Client: The target is an acyl-CoA thioesterase from Motiliproteus: MTFSIDHPIRWGDMDALGHLNNTLYFRLFEEARVQWLAEIGSDFTNSDQGPVIVHAACDFLYPVVYPATTRVSITVEEIGRSSFVLAHHLSTAQQPERTFAEGPCKVVWIDYRQNRSVPLPDSIRQKLERYRREQ

The starting nanobody, numbered sequentially: EVQLVESGGGLVQAGGSLRLFCAASGFISDDSHMAWLRQAPGKRREWVALIGSFGFPRYADSVKDRFTISRDNAKNTVSLQMNSLKPEDTAIYFCARFSISRPPLWGQGTQVTVSS

Here is the predicted structure of the unmutated complex.
Amino acid sequence: MTFSIDHPIRWGDMDALGHLNNTLYFRLFEEARVQWLAEIGSDFTNSDQGPVIVHAACDFLYPVVYPATTRVSITVEEIGRSSFVLAHHLSTAQQPERTFAEGPCKVVWIDYRQNRSVPLPDSIRQKLERYRREQ
Amino acid sequence: EVQLVESGGGLVQAGGSLRLFCAASGFISDDSHMAWLRQAPGKRREWVALIGSFGFPRYADSVKDRFTISRDNAKNTVSLQMNSLKPEDTAIYFCARFSISRPPLWGQGTQVTVSS
């Protein structure tokens, strides 16, 4: 499966060159991740353990210009014992086939009190497999 | 340290309405996501509504069209308007903040009881 969300951008989101501010790409990716976690269920609701981001990157491939509605999609690329990698892909509703930005995010499952990695719960692993990118 | 305090819970008849409030004791950054979750007796905690940093709300299917989440940056609050309440909505409702690379921040919860 692929999770996606749309977000209309504002004129104030543009930089001096009339392009979507580079810092907003990371915020759009984060918005998608949090809403995706909510969509896949209650597992971020656990106060004892859960996800923490340890790495995120973004390749800026083509500028987004106002007016536009961004479309961020998420798939799961890799699933480890205690971690997984999300692939973010940004297009627009106006040009859904064009990639404007993309990048990975590595997530580690940790015990919040001990601040150390723990195995992914089986329920989380099963949900991650549903969003796995096909080879 | 930022603390989240919920209020507005109580007893209400089925079909009635309540408005929950969540006040933060400190600064909540623009890139934070705020959420309402609930936990009914004997059930797992479930999300109810989410409002992201761009201000777009998202709802669980069970409450869609009945509940409205909103964020007031001037008052540093998040609210949940709950209409057409059902006995199944009876739960402790929690406010939460989610941020990159941080554990979630939770409120203490407020009880909502819907009598039939």
């Amino acid at each position: 499966m692929t999770f996606s969300i749309d977000h209309p951008i504002r004129w104030g989101d543009m930089d001096a060159l009339g392009h979507l501010n580079n810092t907003l790409y990371f915020r759009l990716f984060e918005e998608a991740r949090v809403q995706w976690l909510a969509e896949i269920g209650s597992d971020f609701t656990n106060s004892d353990q859960g996800p923490v981001i340890v790495h995120a990157a973004c390749d800026f491939l083509y500028p987004v210009v106002y007016p536009a509605t961004t479309r961020v999609s998420i798939t799961v690329e890799e699933i480890g014992r205690s971690s997984f990698v999300l692939a973010h892909h940004l297009s627009t509703a106006q040009q859904p086939e064009r990639t404007f930005a993309e990048g990975p995010c590595k997530v580690v499952w940790i015990d919040y009190r001990q601040n150390r990695s723990v195995p992914l719960p089986d329920s989380i692993r099963q949900k991650l497999e549903r969003y796995r990118r096909e080879q | 340290e930022v603390q989240l305090v919920e209020s507005g819970g109580g007893l209400v008849q089925a079909g009635g309405s309540l408005r929950l409030f969540c006040a933060a004791s400190g600064f909540i950054s623009d890139d934070s996501h705020m959420a309402w979750l609930r936990q009914a007796p004997g059930k797992r905690r479930e999300w109810v509504a989410l409002i992201g940093s761009f201000g777009f709300p998202r709802y669980a299917d069970s409450v869609k069209d009945r509940f409205t989440i909103s964020r007031d940056n001037a008052k540093n609050t998040v609210s949940l308007q709950m209409n057409s309440l059902k006995p199944e909505d009876t739960a402790i409702y929690f406010c939460a903040r989610f941020s990159i690379s941080r554990p979630p921040l939770w409120g203490q919860g407020t009880q909502v009881t819907v009598s039939s």

Consultant: All structures and binding outcomes here are computed, not measured.

Client: What comes of changing the binder's serine 101 to tyrosine and proline 104 to threonine, both in CDR3?

Consultant: A large predicted loss. Originally, Ser101 grazes target Ile53 and Pro104 rests on target Tyr112. The edited binder has no reliable placement, so contacts cannot say why.

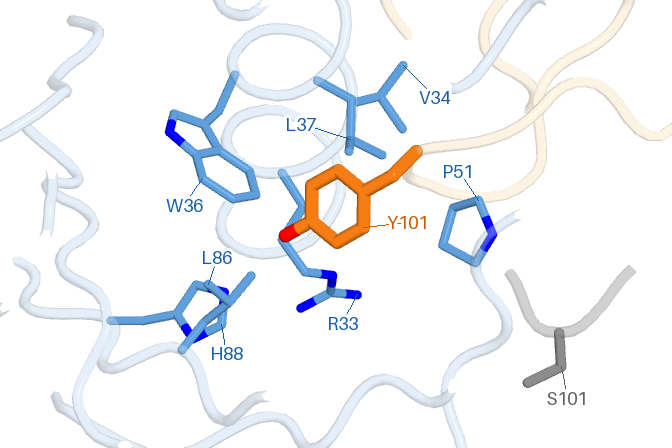
Serine 101 to tyrosine, overlaid on the earlier pose near target Leu37 and Pro51, with old side chain gray, new orange and target blue. Throughout, dashed lines are the polar contacts of just the one model drawn; the discussion ignores those that don't recur across predictions.

Client: And histidine 33 to arginine in CDR1, with phenylalanine 56 to leucine in CDR2?

Consultant: Another large predicted loss. His33 lies against target Glu30, Glu31 and Val34, hydrogen-bonding to Glu31, while Phe56 meets target His7. Arginine might seem suited to the glutamates, but no dependable pose emerges.

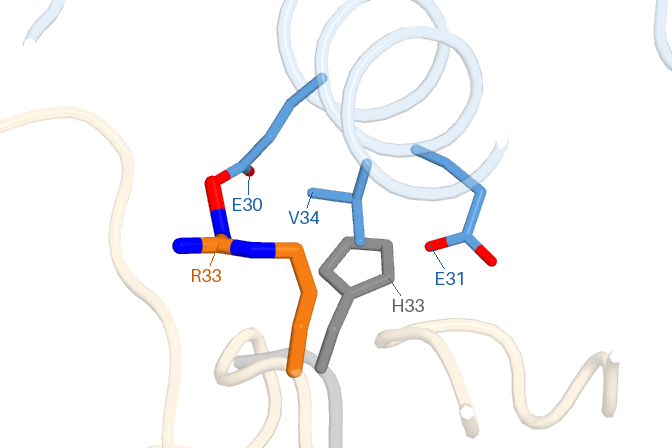
Histidine 33 to arginine, with target Glu30, Glu31 and Val34.

Client: What about isoleucine 100 to leucine and proline 103 to arginine?

Consultant: That is a predicted gain, and both edits carry forward. Ile100 touches target Glu30 and Ile53, whereas Leu100 nestles among target Leu37, Pro51 and Ile53, making a backbone hydrogen bond with Ile53. Arg103 keeps proline's contact with target Tyr112. Leucine plausibly fits this hydrophobic patch better, though either edit could be responsible.

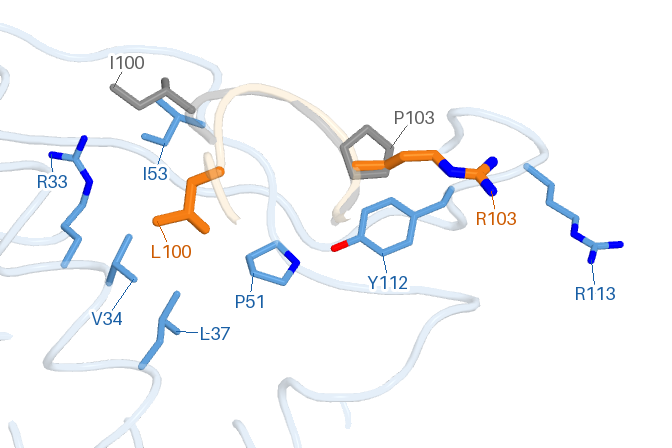
Isoleucine 100 to leucine and proline 103 to arginine, with target Leu37, Pro51, Ile53 and Tyr112.

Client: From there, phenylalanine 54 to leucine and phenylalanine 56 to glycine?

Consultant: The prediction is about level, so neither is kept. Leu54 preserves the packing on target Leu24, Arg27 and Leu28, and its backbone hydrogen-bonds to target His7. Gly56 gives up the ring's contact with His7, while binder Gly55 gains a backbone bond to target Glu31. The new bonds may offset the lost packing.

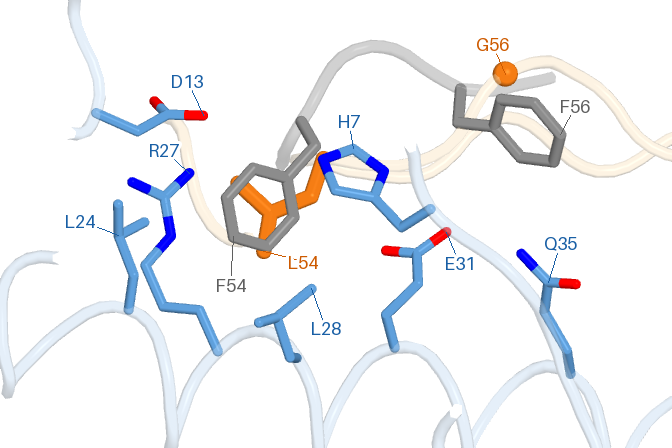
Phenylalanine 54 to leucine and phenylalanine 56 to glycine, with target His7, Leu24, Arg27 and Leu28.

Client: Leucine 50 to isoleucine in CDR2, with phenylalanine 54 to tyrosine?

Consultant: These bring a predicted loss. Ile50 holds target Val34 but loses Gln35. Tyr54 leaves target His7, Arg27 and Leu28 for Arg10 and a hydrogen bond to Asp13, keeping only Leu24. Its hydroxyl may draw the ring away from useful packing.

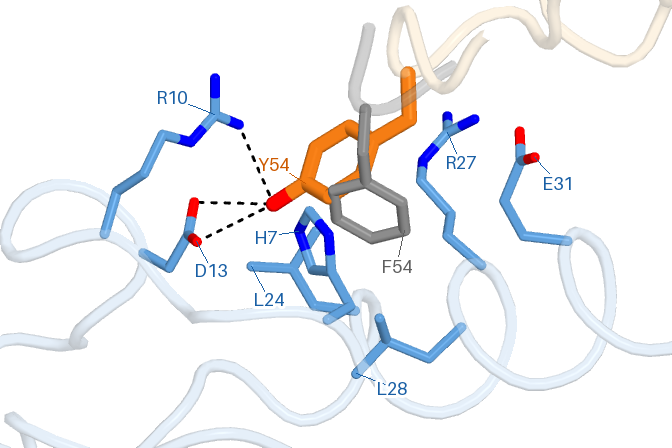
Phenylalanine 54 to tyrosine, with target Arg10, Asp13, Leu24 and Arg27.

Client: How do aspartate 31 to asparagine and histidine 33 to tyrosine fare in CDR1?

Consultant: They give a predicted loss too. Asn31 removes a negative charge near target Glu30, which should be welcome. Tyr33 retains histidine's neighbors but bonds to the backbone of target Glu31 instead of its side chain, possibly a poorer arrangement.

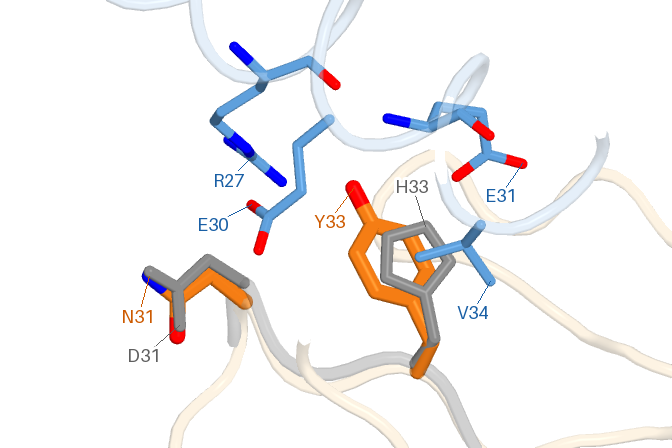
Aspartate 31 to asparagine and histidine 33 to tyrosine, with target Glu30, Glu31 and Val34.

Client: Phenylalanine 54 to histidine, plus proline 104 to isoleucine?

Consultant: A predicted gain, making this the best design so far. The binder shifts, and His54 merely brushes target Arg27. Ile104 trades target Tyr112 for Leu37 and bonds to target Ser47 through its backbone, which, unlike proline's, can donate a hydrogen bond. The binder's framework Leu37 and Arg45 now engage target Ser42. The new seating may outweigh the packing lost at 54.

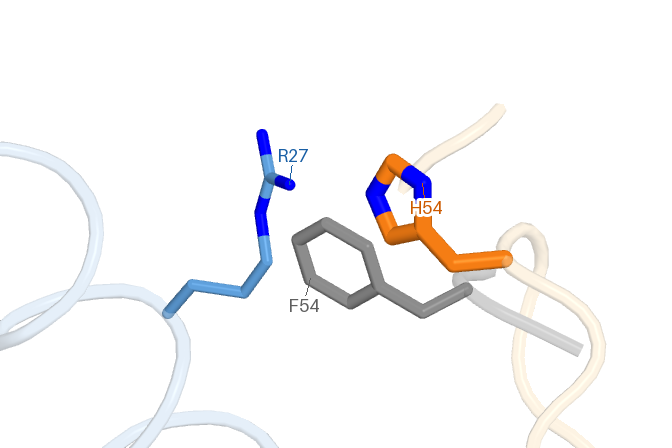
Phenylalanine 54 to histidine beside target Arg27, with the old binder overlaid on the new pose.

Client: Next, arginine 58 to tyrosine in CDR2 and serine 101 to alanine?

Consultant: The result is a predicted loss. Tyr58 keeps arginine's contacts with target Ile5 and His7 and adds Gln35, but drops the hydrogen bond to target Asp6's backbone. Position 101 stays marginal. Arginine's reach and charge may suit this site better.

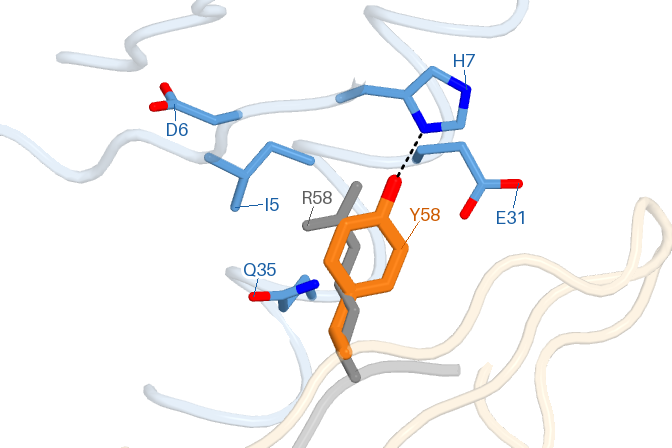
Arginine 58 to tyrosine, with target Ile5, Asp6, His7 and Gln35.

Client: And arginine 58 to serine with arginine 103 to serine?

Consultant: Again a predicted loss. Ser58 no longer reaches target Ile5, Asp6 or His7. Ser103 stays against target Ser47 and Tyr112, but lacks arginine's salt bridge to Asp48 and hydrogen bond to Ser47's backbone. Serine seems too short for these polar links.

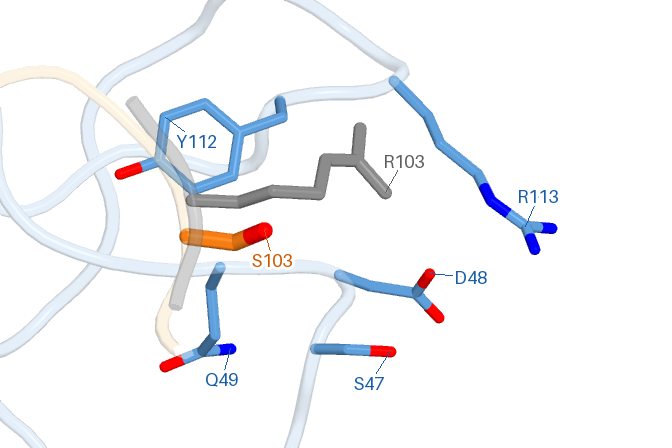
Arginine 103 to serine, with target Ser47, Asp48 and Tyr112.

Client: What of histidine 33 to aspartate and arginine 102 to tyrosine?

Consultant: The predicted loss is large. Asp33 replaces a hydrogen bond to target Glu31 with a like charge beside it, so repulsion is a likely contributor. Tyr102 also loses the backbone bond that Arg102 makes to target Tyr112.

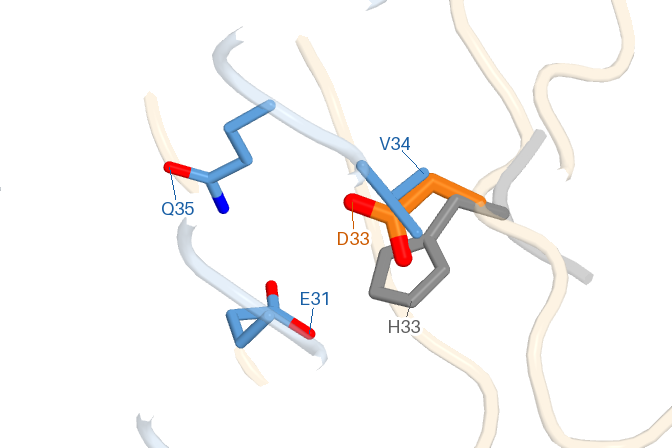
Histidine 33 to aspartate, with target Glu31 and Val34.

Client: Leucine 50 to methionine alone?

Consultant: Predicted binding is essentially unchanged, and leucine stays. Methionine extends the contact from target Gln35 to Val34 and Ala38, while binder Arg45 loses a backbone bond to target Asp43. Touching more residues does not necessarily help.

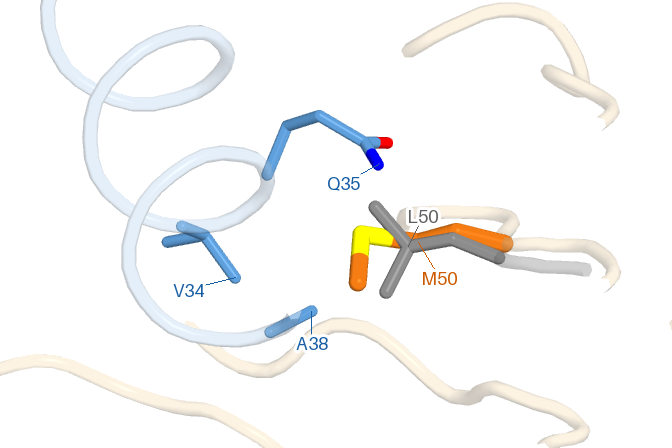
Leucine 50 to methionine, with target Val34, Gln35 and Ala38.

Client: Aspartate 31 to isoleucine, also alone?

Consultant: This yields a predicted gain and is kept. Asp31 skims target Glu30, and Ile31 has no lasting contact, so the effect looks indirect. Binder Ser53 gains hydrogen bonds to target Glu31 and binder His54 meets target His7, although several bonds elsewhere disappear. Removing charge near an acidic surface may help, but the earlier design with Asn31 and Tyr33 shows it is no guarantee.

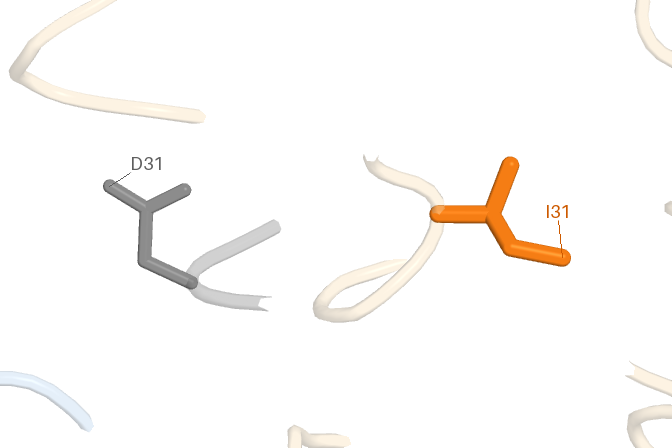
Aspartate 31 to isoleucine, with the old binder overlaid on the new pose and no target residue close enough to draw.

Client: What if we revert isoleucine 104 to proline?

Consultant: That causes a large predicted loss. The residue moves from target Pro51 back to Tyr112, and binder Leu37 and Arg45 let go of target Ser42. This lone edit shows that isoleucine matters here, probably by supporting the seating that arrives with it.

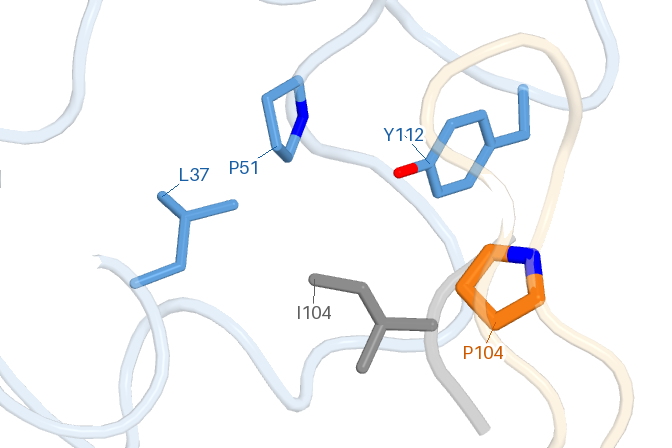
Isoleucine 104 to proline, with target Leu37, Pro51 and Tyr112.

Client: Serine 99 to tyrosine and arginine 103 to leucine?

Consultant: A large predicted loss, with no trustworthy pose. In the best design so far, Ser99 lightly touches target Leu37 and Pro51, and Arg103 pairs with target Asp48. Leucine cannot form that salt bridge and tyrosine might crowd the site, but both explanations are conjecture.

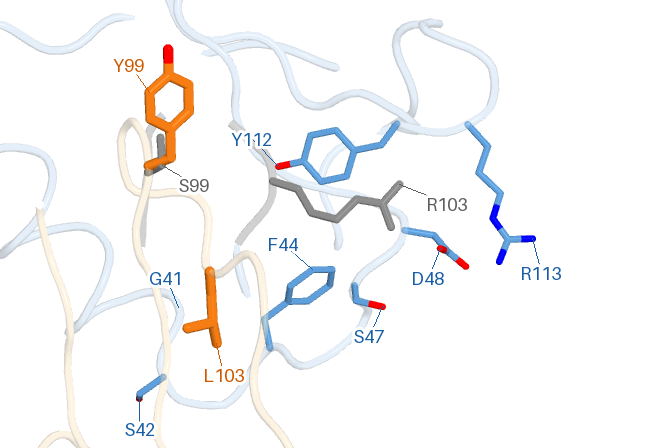
Serine 99 to tyrosine and arginine 103 to leucine, overlaid on the earlier pose near target Phe44, Asp48 and Tyr112.

Client: Histidine 54 to leucine, with serine 101 to leucine?

Consultant: Together they produce a predicted gain, and both stay. Leu54 keeps target His7 and Arg27 and adds Glu31, while binder Ser53 gains a hydrogen bond to Arg27. Position 101 goes from no stable contact to grazing target Glu30. Leucine may fit well along the nonpolar stems of Arg27 and Glu31, though the credit cannot be divided.

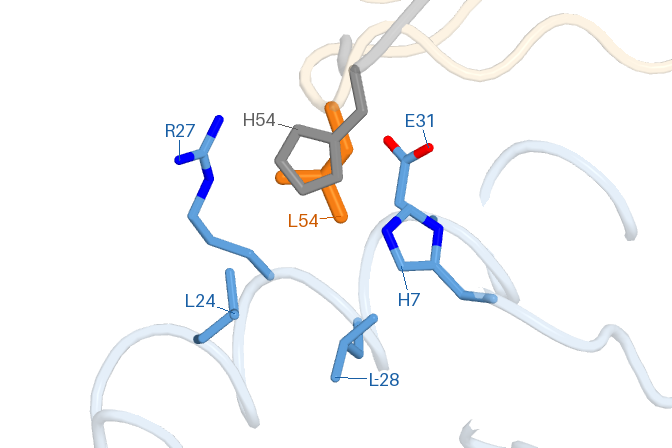
Histidine 54 to leucine, with target His7, Arg27 and Glu31.

Client: Serine 99 to threonine and arginine 103 to proline?

Consultant: Here the predicted loss is large. Thr99 loses serine's faint contacts. Pro103 abandons target Ser47, Asp48 and Tyr112 for Phe44, and the binder shifts, releasing target Ser42. Arg103 may help hold the pose.

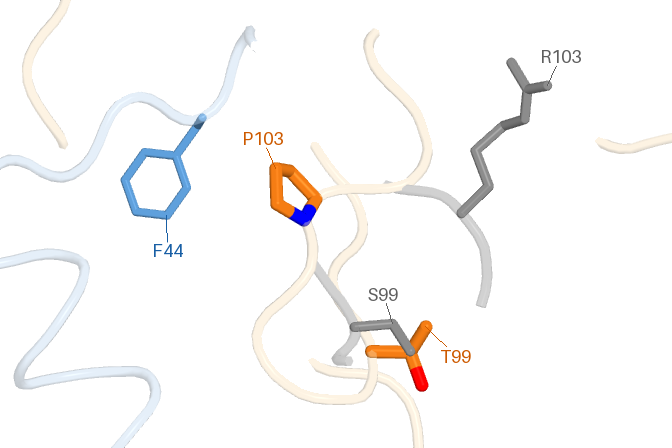
Serine 99 to threonine and arginine 103 to proline near target Phe44, with the old binder overlaid on the new pose.

Client: Leucine 101 to isoleucine and arginine 103 to valine?

Consultant: Also a large predicted loss. Ile101 leaves target Glu30 to settle on Pro51, Ile53 and Val107, but Val103 exchanges arginine's partners for target Phe44. The pose shifts, and binder His33 loses its bond to target Glu31. The added hydrophobic contact apparently cannot replace those polar links.

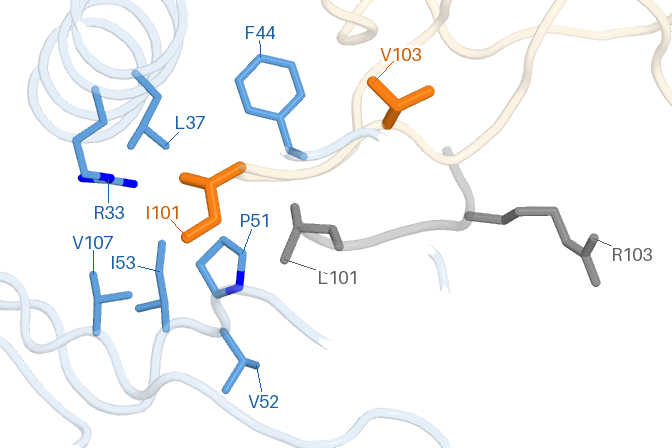
Leucine 101 to isoleucine and arginine 103 to valine, near target Phe44, Pro51 and Ile53, with the old binder overlaid on the new pose.

Client: Which design is best overall?

Consultant: The one carrying Ile31, Leu54, Leu100, Leu101, Arg103 and Ile104, a large predicted gain over the start with a confidently modelled interface: EVQLVESGGGLVQAGGSLRLFCAASGFISDISHMAWLRQAPGKRREWVALIGSLGFPRYADSVKDRFTISRDNAKNTVSLQMNSLKPEDTAIYFCARFSLLRRILWGQGTQVTVSS

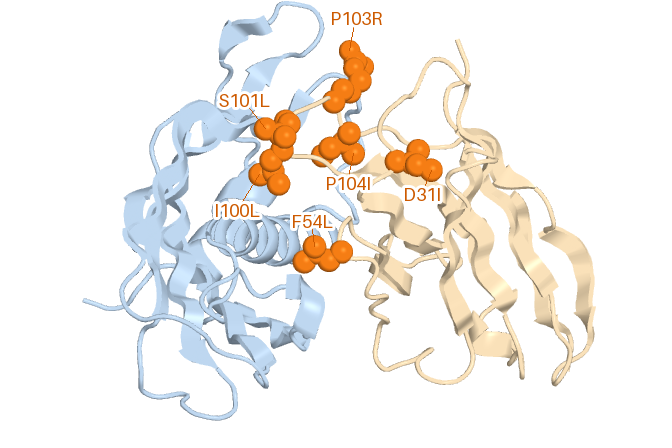
The final complex, target pale blue and binder pale orange, with side chains that differ from the start as orange spheres.

Client: So what does this target want from a binder?

Consultant: The predictions favor hydrophobic packing flanked by polar anchors. Leucine at binder position 100 covers the target's Val34, Leu37, Pro51, Ile53 and Val107 patch. Isoleucine at 104 sits on target Pro51 and appears to support framework contacts around target Ser42. Leucine at 54 suits target His7, Arg27 and Glu31, while 50 accepts leucine or methionine.

The favored polar anchors are the binder's His33 and Ser53 at target Glu31, Arg58 at target Asp6 and Glu31, and Arg103 at target Asp48. Every design replacing His33, Arg58 or Arg103 shows a predicted loss, though always with a second edit. The predictions argue against proline at 104, acidic residues facing target Glu30 and Glu31, and trading those anchors for extra packing.